# Substitutions in a minibinder against a bacterial decarboxylase

The target is a bacterial 2-oxo-4-hydroxy-4-carboxy-5-ureidoimidazoline decarboxylase.

Target sequence: MQHPMVSTLSIAKLNRMPKDDFIAAIAPVFEELDDPWIAERAWAAAPFRDIESLHRAMIAVIDRACKQDQLELLARQPDLEHRKGGLYFRRFSPEQQEAARSVNEGYKDKFGYPFLCFCKTSSATETLASMNRRLDNPSQLERITALAELSKITRERLDCLIEDQMPVVANAPAAVIQQQSIAAGR

Starting binder: MYKEEIRKLVEENDADSLVEEAKKFVKEHSSDKNDPAFQIAKELSKSKDLDKETIFFFARQLLRALD

Every structure and outcome here is a computational prediction, with no experimental measurement behind it.

## P36A and F58M

What happens with alanine in the binder's third helix and methionine in its fourth? The variant scores below the parent, the best design so far. Pro36 rested against the target's Gln140, and Phe58 against Ile144 and Thr145. The variant cannot be placed reliably, so its contacts explain nothing.

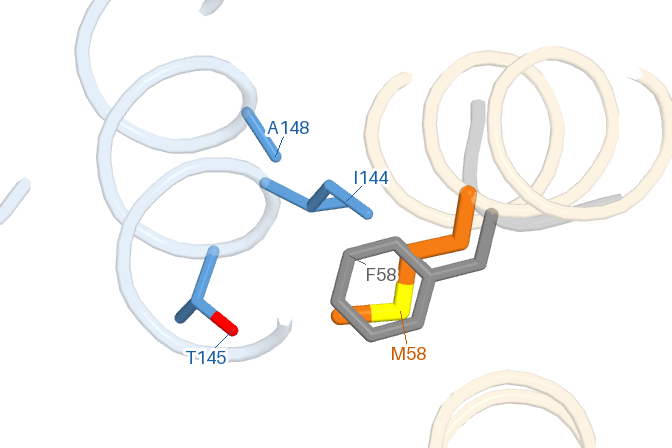
F58M near Ile144, Thr145 and Ala148, with the old side chain gray, the new one orange and target residues blue. Each close-up shows one of several predicted models, with close polar atoms joined by dashes; some don't hold up in repeat predictions, and the text doesn't count them.

## K42N and E53I

How do asparagine in helix 3 and isoleucine in helix 4 fare? The modelled interaction gets stronger, and both carry forward. Glu53 only grazed the target's Lys152, whereas Ile53 nestles against His55, Ser151, Lys152 and Arg155. This nonpolar packing probably outweighs the lost hydrogen bond from binder Thr54 to Lys152. Position 42 makes no lasting contact either way, though its contribution is not tested separately.

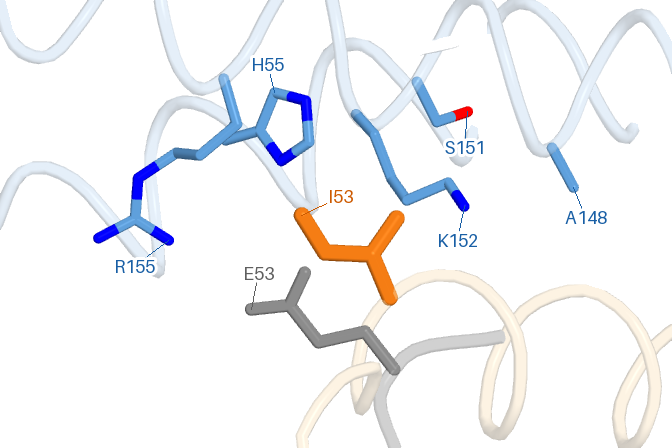
E53I beside the target's His55, Ser151, Lys152 and Arg155.

## E11K and F58Q

What about a charge reversal in helix 1 with glutamine at 58? This variant scores far below the parent and has no dependable pose. Glu11 lay off the interface, while Phe58 covered the target's Ile144, Thr145 and Ala148, making the missing ring the likelier cause.

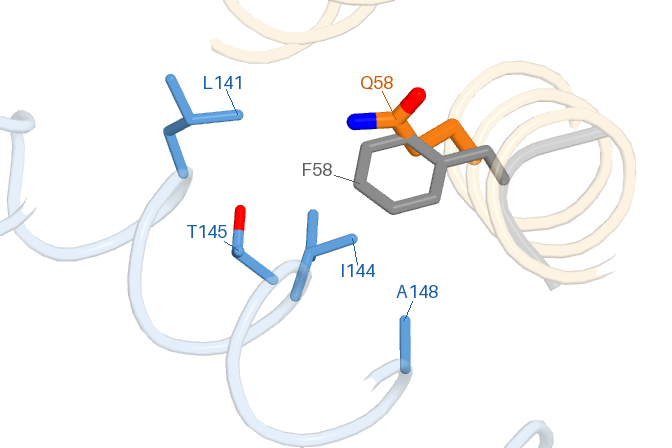
F58Q with target residues Ile144, Thr145 and Ala148.

## D51E and I53L

Do two conservative substitutions matter? The modelled interaction weakens. In the loop before helix 4, Glu51 loses the salt bridge Asp51 made with the target's Lys152. Leu53, branched differently from isoleucine, keeps His55 and Arg155 but releases Ser151 and Lys152. Either loss could be responsible.

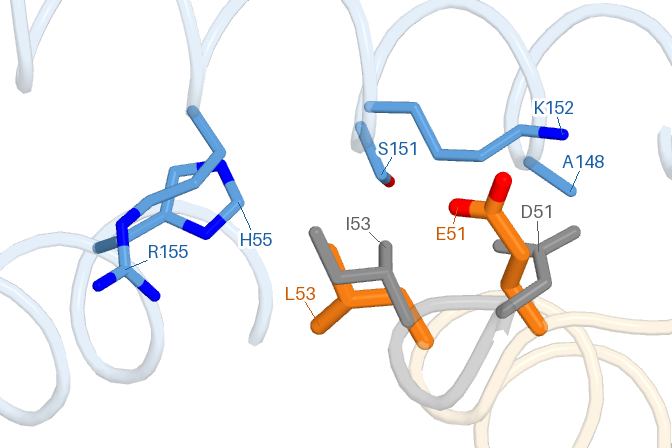
D51E and I53L near the target's His55, Ser151, Lys152 and Arg155.

## F58H

How does histidine compare with phenylalanine at 58? It scores below the parent. The smaller, more polar ring retains only the target's Ile144, apparently giving up packing on Thr145 and Ala148 for nothing in return.

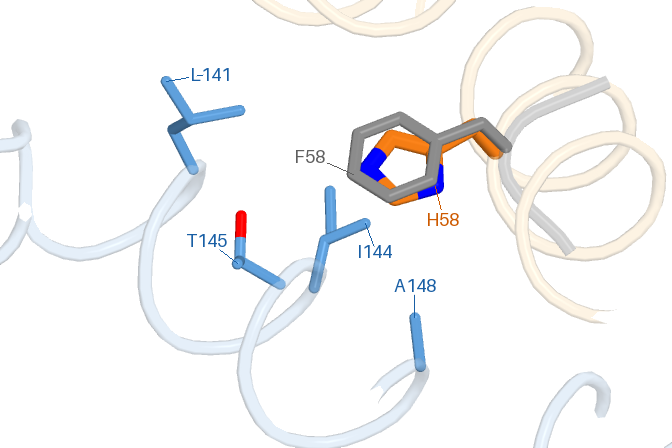
F58H beside the target's Ile144, Thr145 and Ala148.

## E12R, E43W and F58Y

What do three larger side chains bring? The modelled interaction gets weaker. Position 12 stays off the interface, and Trp43 meets the target's Leu141 as glutamate did. Tyr58 reaches Leu141, keeps Ile144 and hydrogen-bonds to Thr145, but leaves Ala148. Meanwhile, binder Phe57 loses Ile144 and binder Gln61 its hydrogen bond to Asp63, so the added bulk may disturb helix 4.

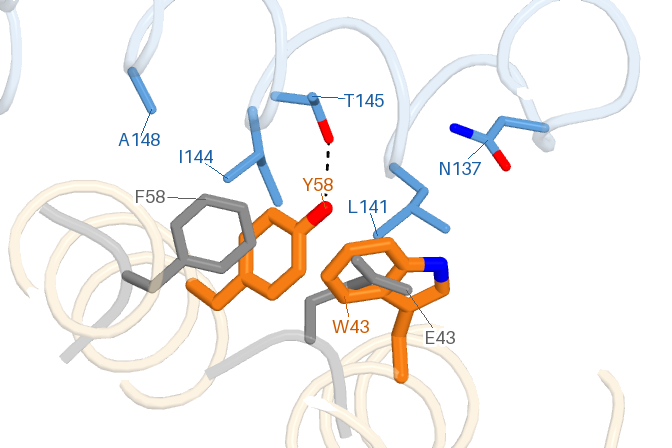
F58Y and E43W near the target's Leu141, Ile144 and Thr145.

## N34D and Q61A

What follows from aspartate in a loop and alanine in helix 4? The variant scores above the parent and replaces it. Ala61 still touches the target's Ile144 but cannot hydrogen-bond to Asp63 as Gln61 did, and binder Asp51 loses its packing on Lys152. Position 34 makes no lasting contact. Alanine favors helices, which may help, but the contacts do not explain the gain.

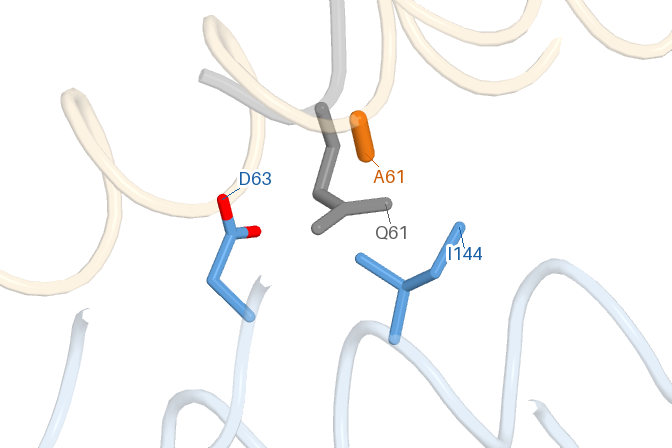
Q61A with target residues Asp63 and Ile144.

## F58H on the new parent

What does histidine at 58 do in this background? The modelled interaction strengthens, and His58 is kept. This time it preserves phenylalanine's packing on the target's Ile144 and Thr145 and adds a hydrogen bond to Thr145. Binder Asp51, Ile53 and Phe56 gain contacts with Lys152, Ala148 and Ile59 respectively, though Thr54 leaves Ala148. Histidine's value seems to depend on how the surrounding helix sits.

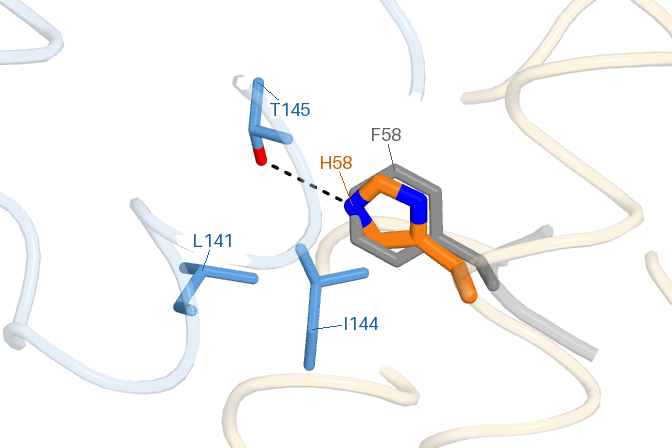
F58H beside the target's Leu141, Ile144 and Thr145.

## D51E

How much does one extra methylene matter by itself? The variant scores far below the parent. Asp51 formed a salt bridge with the target's Lys152, despite lying near the like-charged Glu149, whereas Glu51 hardly reaches the lysine. Binder Ile53 also loses Ala148, and Phe56 loses Ile59 and Asp63. With charge unchanged, length appears decisive.

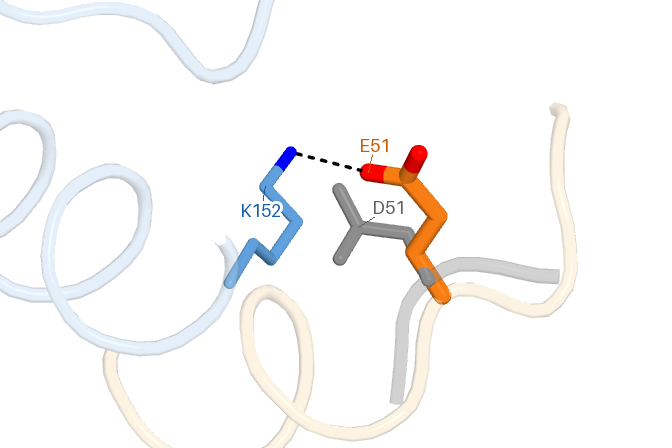
D51E next to the target's Lys152.

## S47Y, T54S and I55V

What about tyrosine in the loop and two smaller residues in helix 4? The modelled interaction gets stronger, and all three carry forward. Ser54 hydrogen-bonds to the target's Lys152, which Thr54 only brushed. Tyr47 comes just within reach of Thr145, and position 55 stays off the interface. Farther away, binder Asn13 gains packing and a hydrogen bond with Arg56. The new bonds plausibly help, but no single substitution can take the credit.

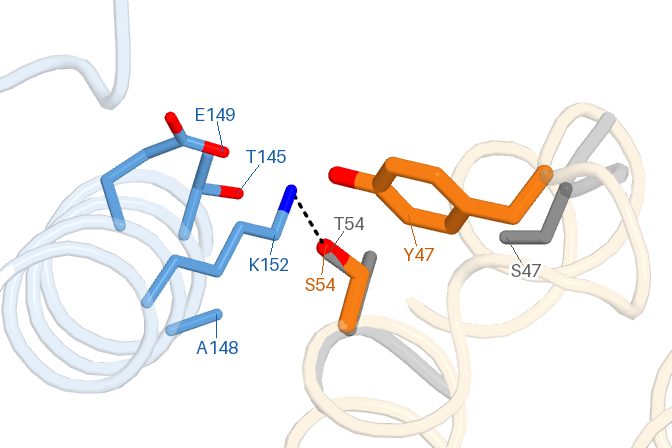
T54S and S47Y near the target's Thr145, Ala148, Glu149 and Lys152.

## P36L

What does leucine do at binder position 36? It scores far below the parent, with no trustworthy pose. Pro36 now only skims the target's Gln140, so contacts hardly explain this. Proline may instead shape the start of helix 3, which would also fit the earlier alanine variant.

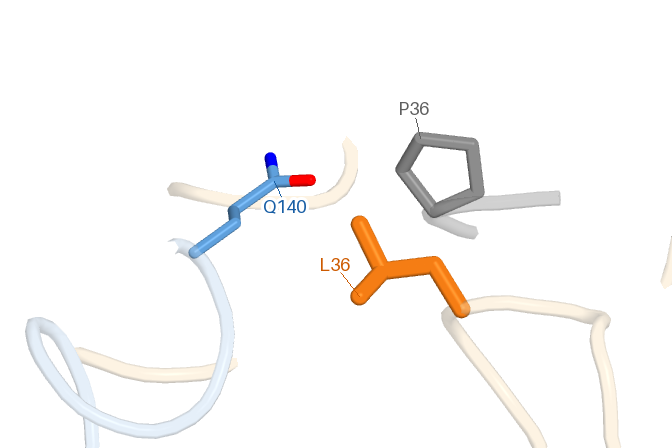
P36L beside the target's Gln140.

## S54V and F57R

How does helix 4 respond to valine and arginine? The modelled interaction becomes much weaker, and the pose is uncertain. Valine lacks the hydroxyl that Ser54 offered the target's Lys152. Arginine brings charge to the largely nonpolar patch Phe57 covered: Ile59, Ile62, Asp63, Leu147, Ala148 and Ser151. Either substitution could hurt.

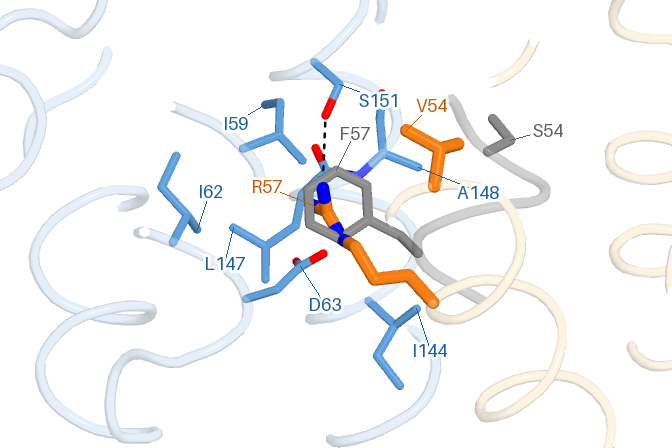
F57R and S54V with target residues including Ile59, Leu147 and Ala148.

## D51F

What if binder position 51 becomes aromatic? The variant scores far below the parent. Phe51 lies against the target's Phe118, Lys152 and Arg155, but the salt bridge is gone, and binder Ile53 loses His55, Ala148 and Ser151. As with glutamate, removing aspartate seems to unsettle the neighboring packing.

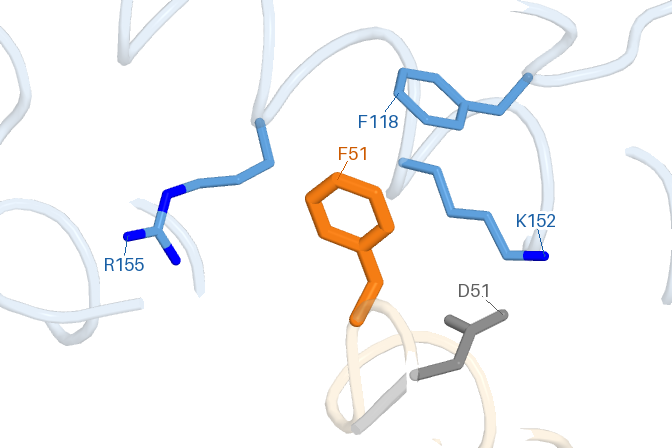
D51F near the target's Phe118, Lys152 and Arg155, with the old binder laid onto the new pose.

## F57Q

Where does glutamine at 57 leave the design? It scores about level with the parent, which stays. Gln57 keeps only the target's Leu147 and Ala148 from the ring's packing, but hydrogen-bonds to Asp63. Binder Ile40 gains Ile144, while Asn13 and Ile53 lose some packing. The gains apparently offset the losses.

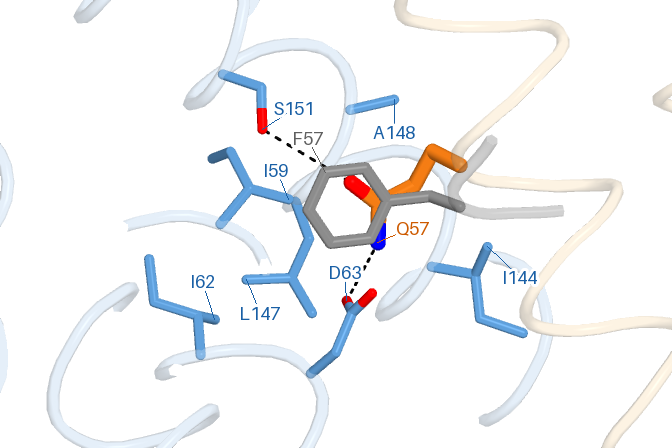
F57Q among the target's Ile59, Asp63, Leu147 and Ala148.

## F25Y

Does an added hydroxyl in helix 2 register? The modelled interaction is essentially unchanged, and the parent is retained. Neither ring makes lasting contact with the target. Binder Asn13 loses its hold on Arg56, suggesting that this contact is dispensable.

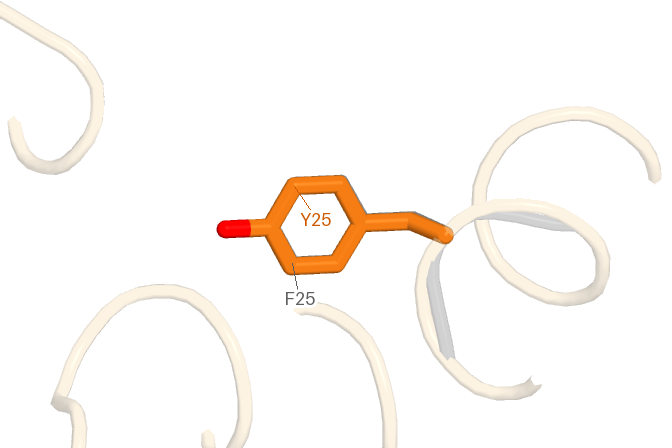
F25Y, with no target residue near enough to draw.

## Q39N and F57N

What happens with asparagine in both helices 3 and 4? The variant falls far below the parent and cannot be positioned reliably. Gln39 leaned on the target's loop residue Pro138, and Phe57 filled the patch around Ile59 and Leu147. Asparagine may be too short to compensate at 57 as glutamine did, although Q39N could also be responsible.

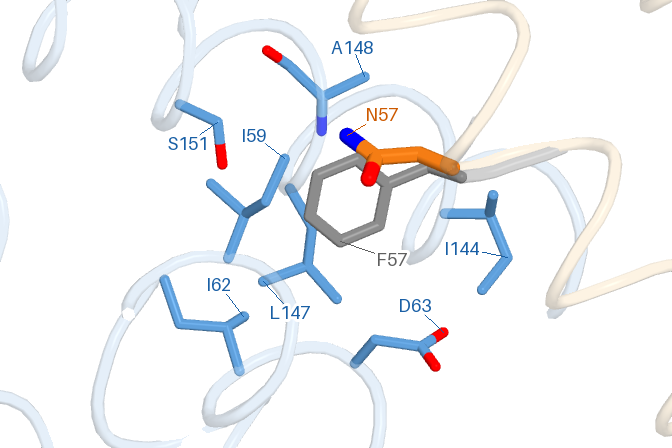
F57N near the target's Ile59, Asp63 and Leu147, with the variant laid onto the earlier design's pose.

## N13H and S54R

How do histidine in a loop and arginine in helix 4 fare? The modelled interaction weakens sharply. His13 preserves asparagine's contacts with the target's Arg56. Arg54 trades serine's hydrogen bond to Lys152 for a salt bridge with Glu149, but sits near the positive Arg134 and Lys152. Binder Ile53, Phe56 and Phe57 each lose a contact. Repulsion and crowding probably outweigh the new bridge.

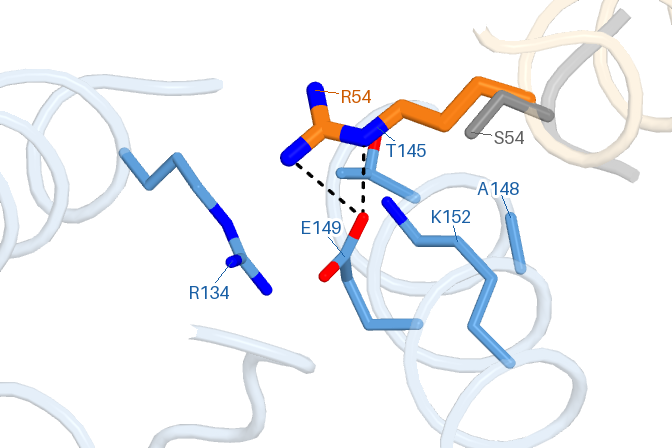
S54R among the target's Arg134, Glu149 and Lys152.

## I53E, S54T and H58F

What if three helix 4 positions return to their starting residues? The variant scores far below the parent. Glu53 abandons isoleucine's packing on the target's His55, Ala148, Ser151 and Lys152. Thr54 loses the hydrogen bond to Lys152, and Phe58 keeps its packing but cannot bond to Thr145. Binder Asn13 and Phe56 also lose contacts, and new packing on Ile144 by Ile40 and Phe57 evidently fails to compensate.

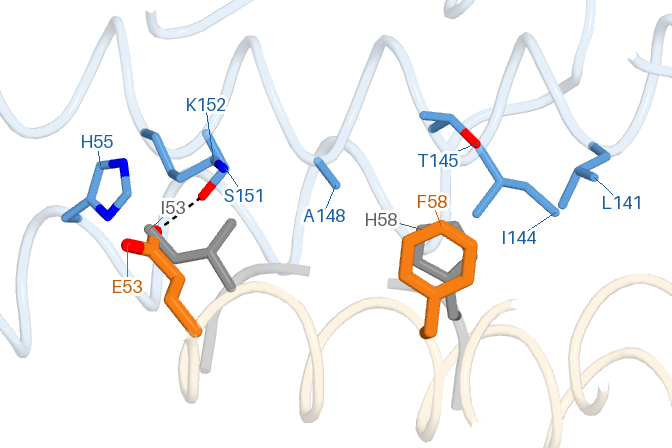
I53E and H58F near the target's His55, Ile144, Thr145 and Lys152.

## What this target wants

The best design carries N34D, K42N, S47Y, E53I, T54S, I55V, H58 in place of Phe58, and Q61A. It scores far above the start, with a confidently predicted interface.

Final binder: MYKEEIRKLVEENDADSLVEEAKKFVKEHSSDKDDPAFQIANELSKYKDLDKISVFFHARALLRALD

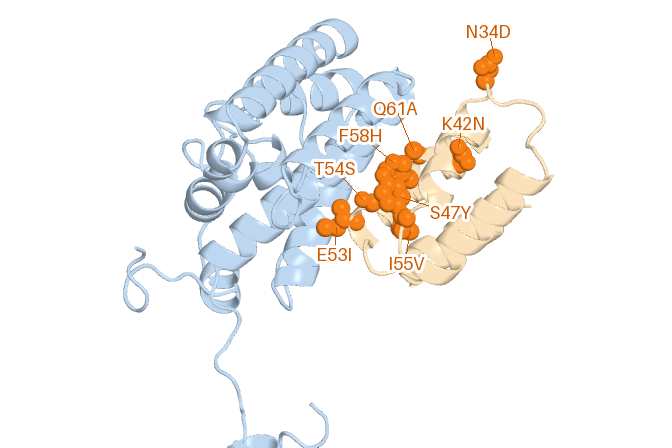
The final complex, with the target pale blue, the binder pale orange and side chains that differ from the start as orange spheres.

The predictions favor an interface built on binder helix 4 and the loop before it. Around the target's Lys152, they prefer a short acid at 51, isoleucine for packing at 53 and a small hydroxyl residue at 54. Phe56 and Phe57 cover Ile59 and its surroundings, although glutamine can serve at 57. Position 58 suits a ring against Ile144 and Thr145, preferably histidine when it can both pack and hydrogen-bond. Alanine suffices at 61.

Binder Arg60 and Arg64 form salt bridges with the target's Asp63, though neither is varied here. From helix 3, Glu43 pairs with Arg133 and rests on Leu141, while Gln39 touches Pro138.

The predictions discourage replacing Pro36 or putting a longer or aromatic side chain at 51. Less certainly, since other substitutions accompany them, they disfavor glutamate at 53, arginine or valine at 54, and arginine or asparagine at 57.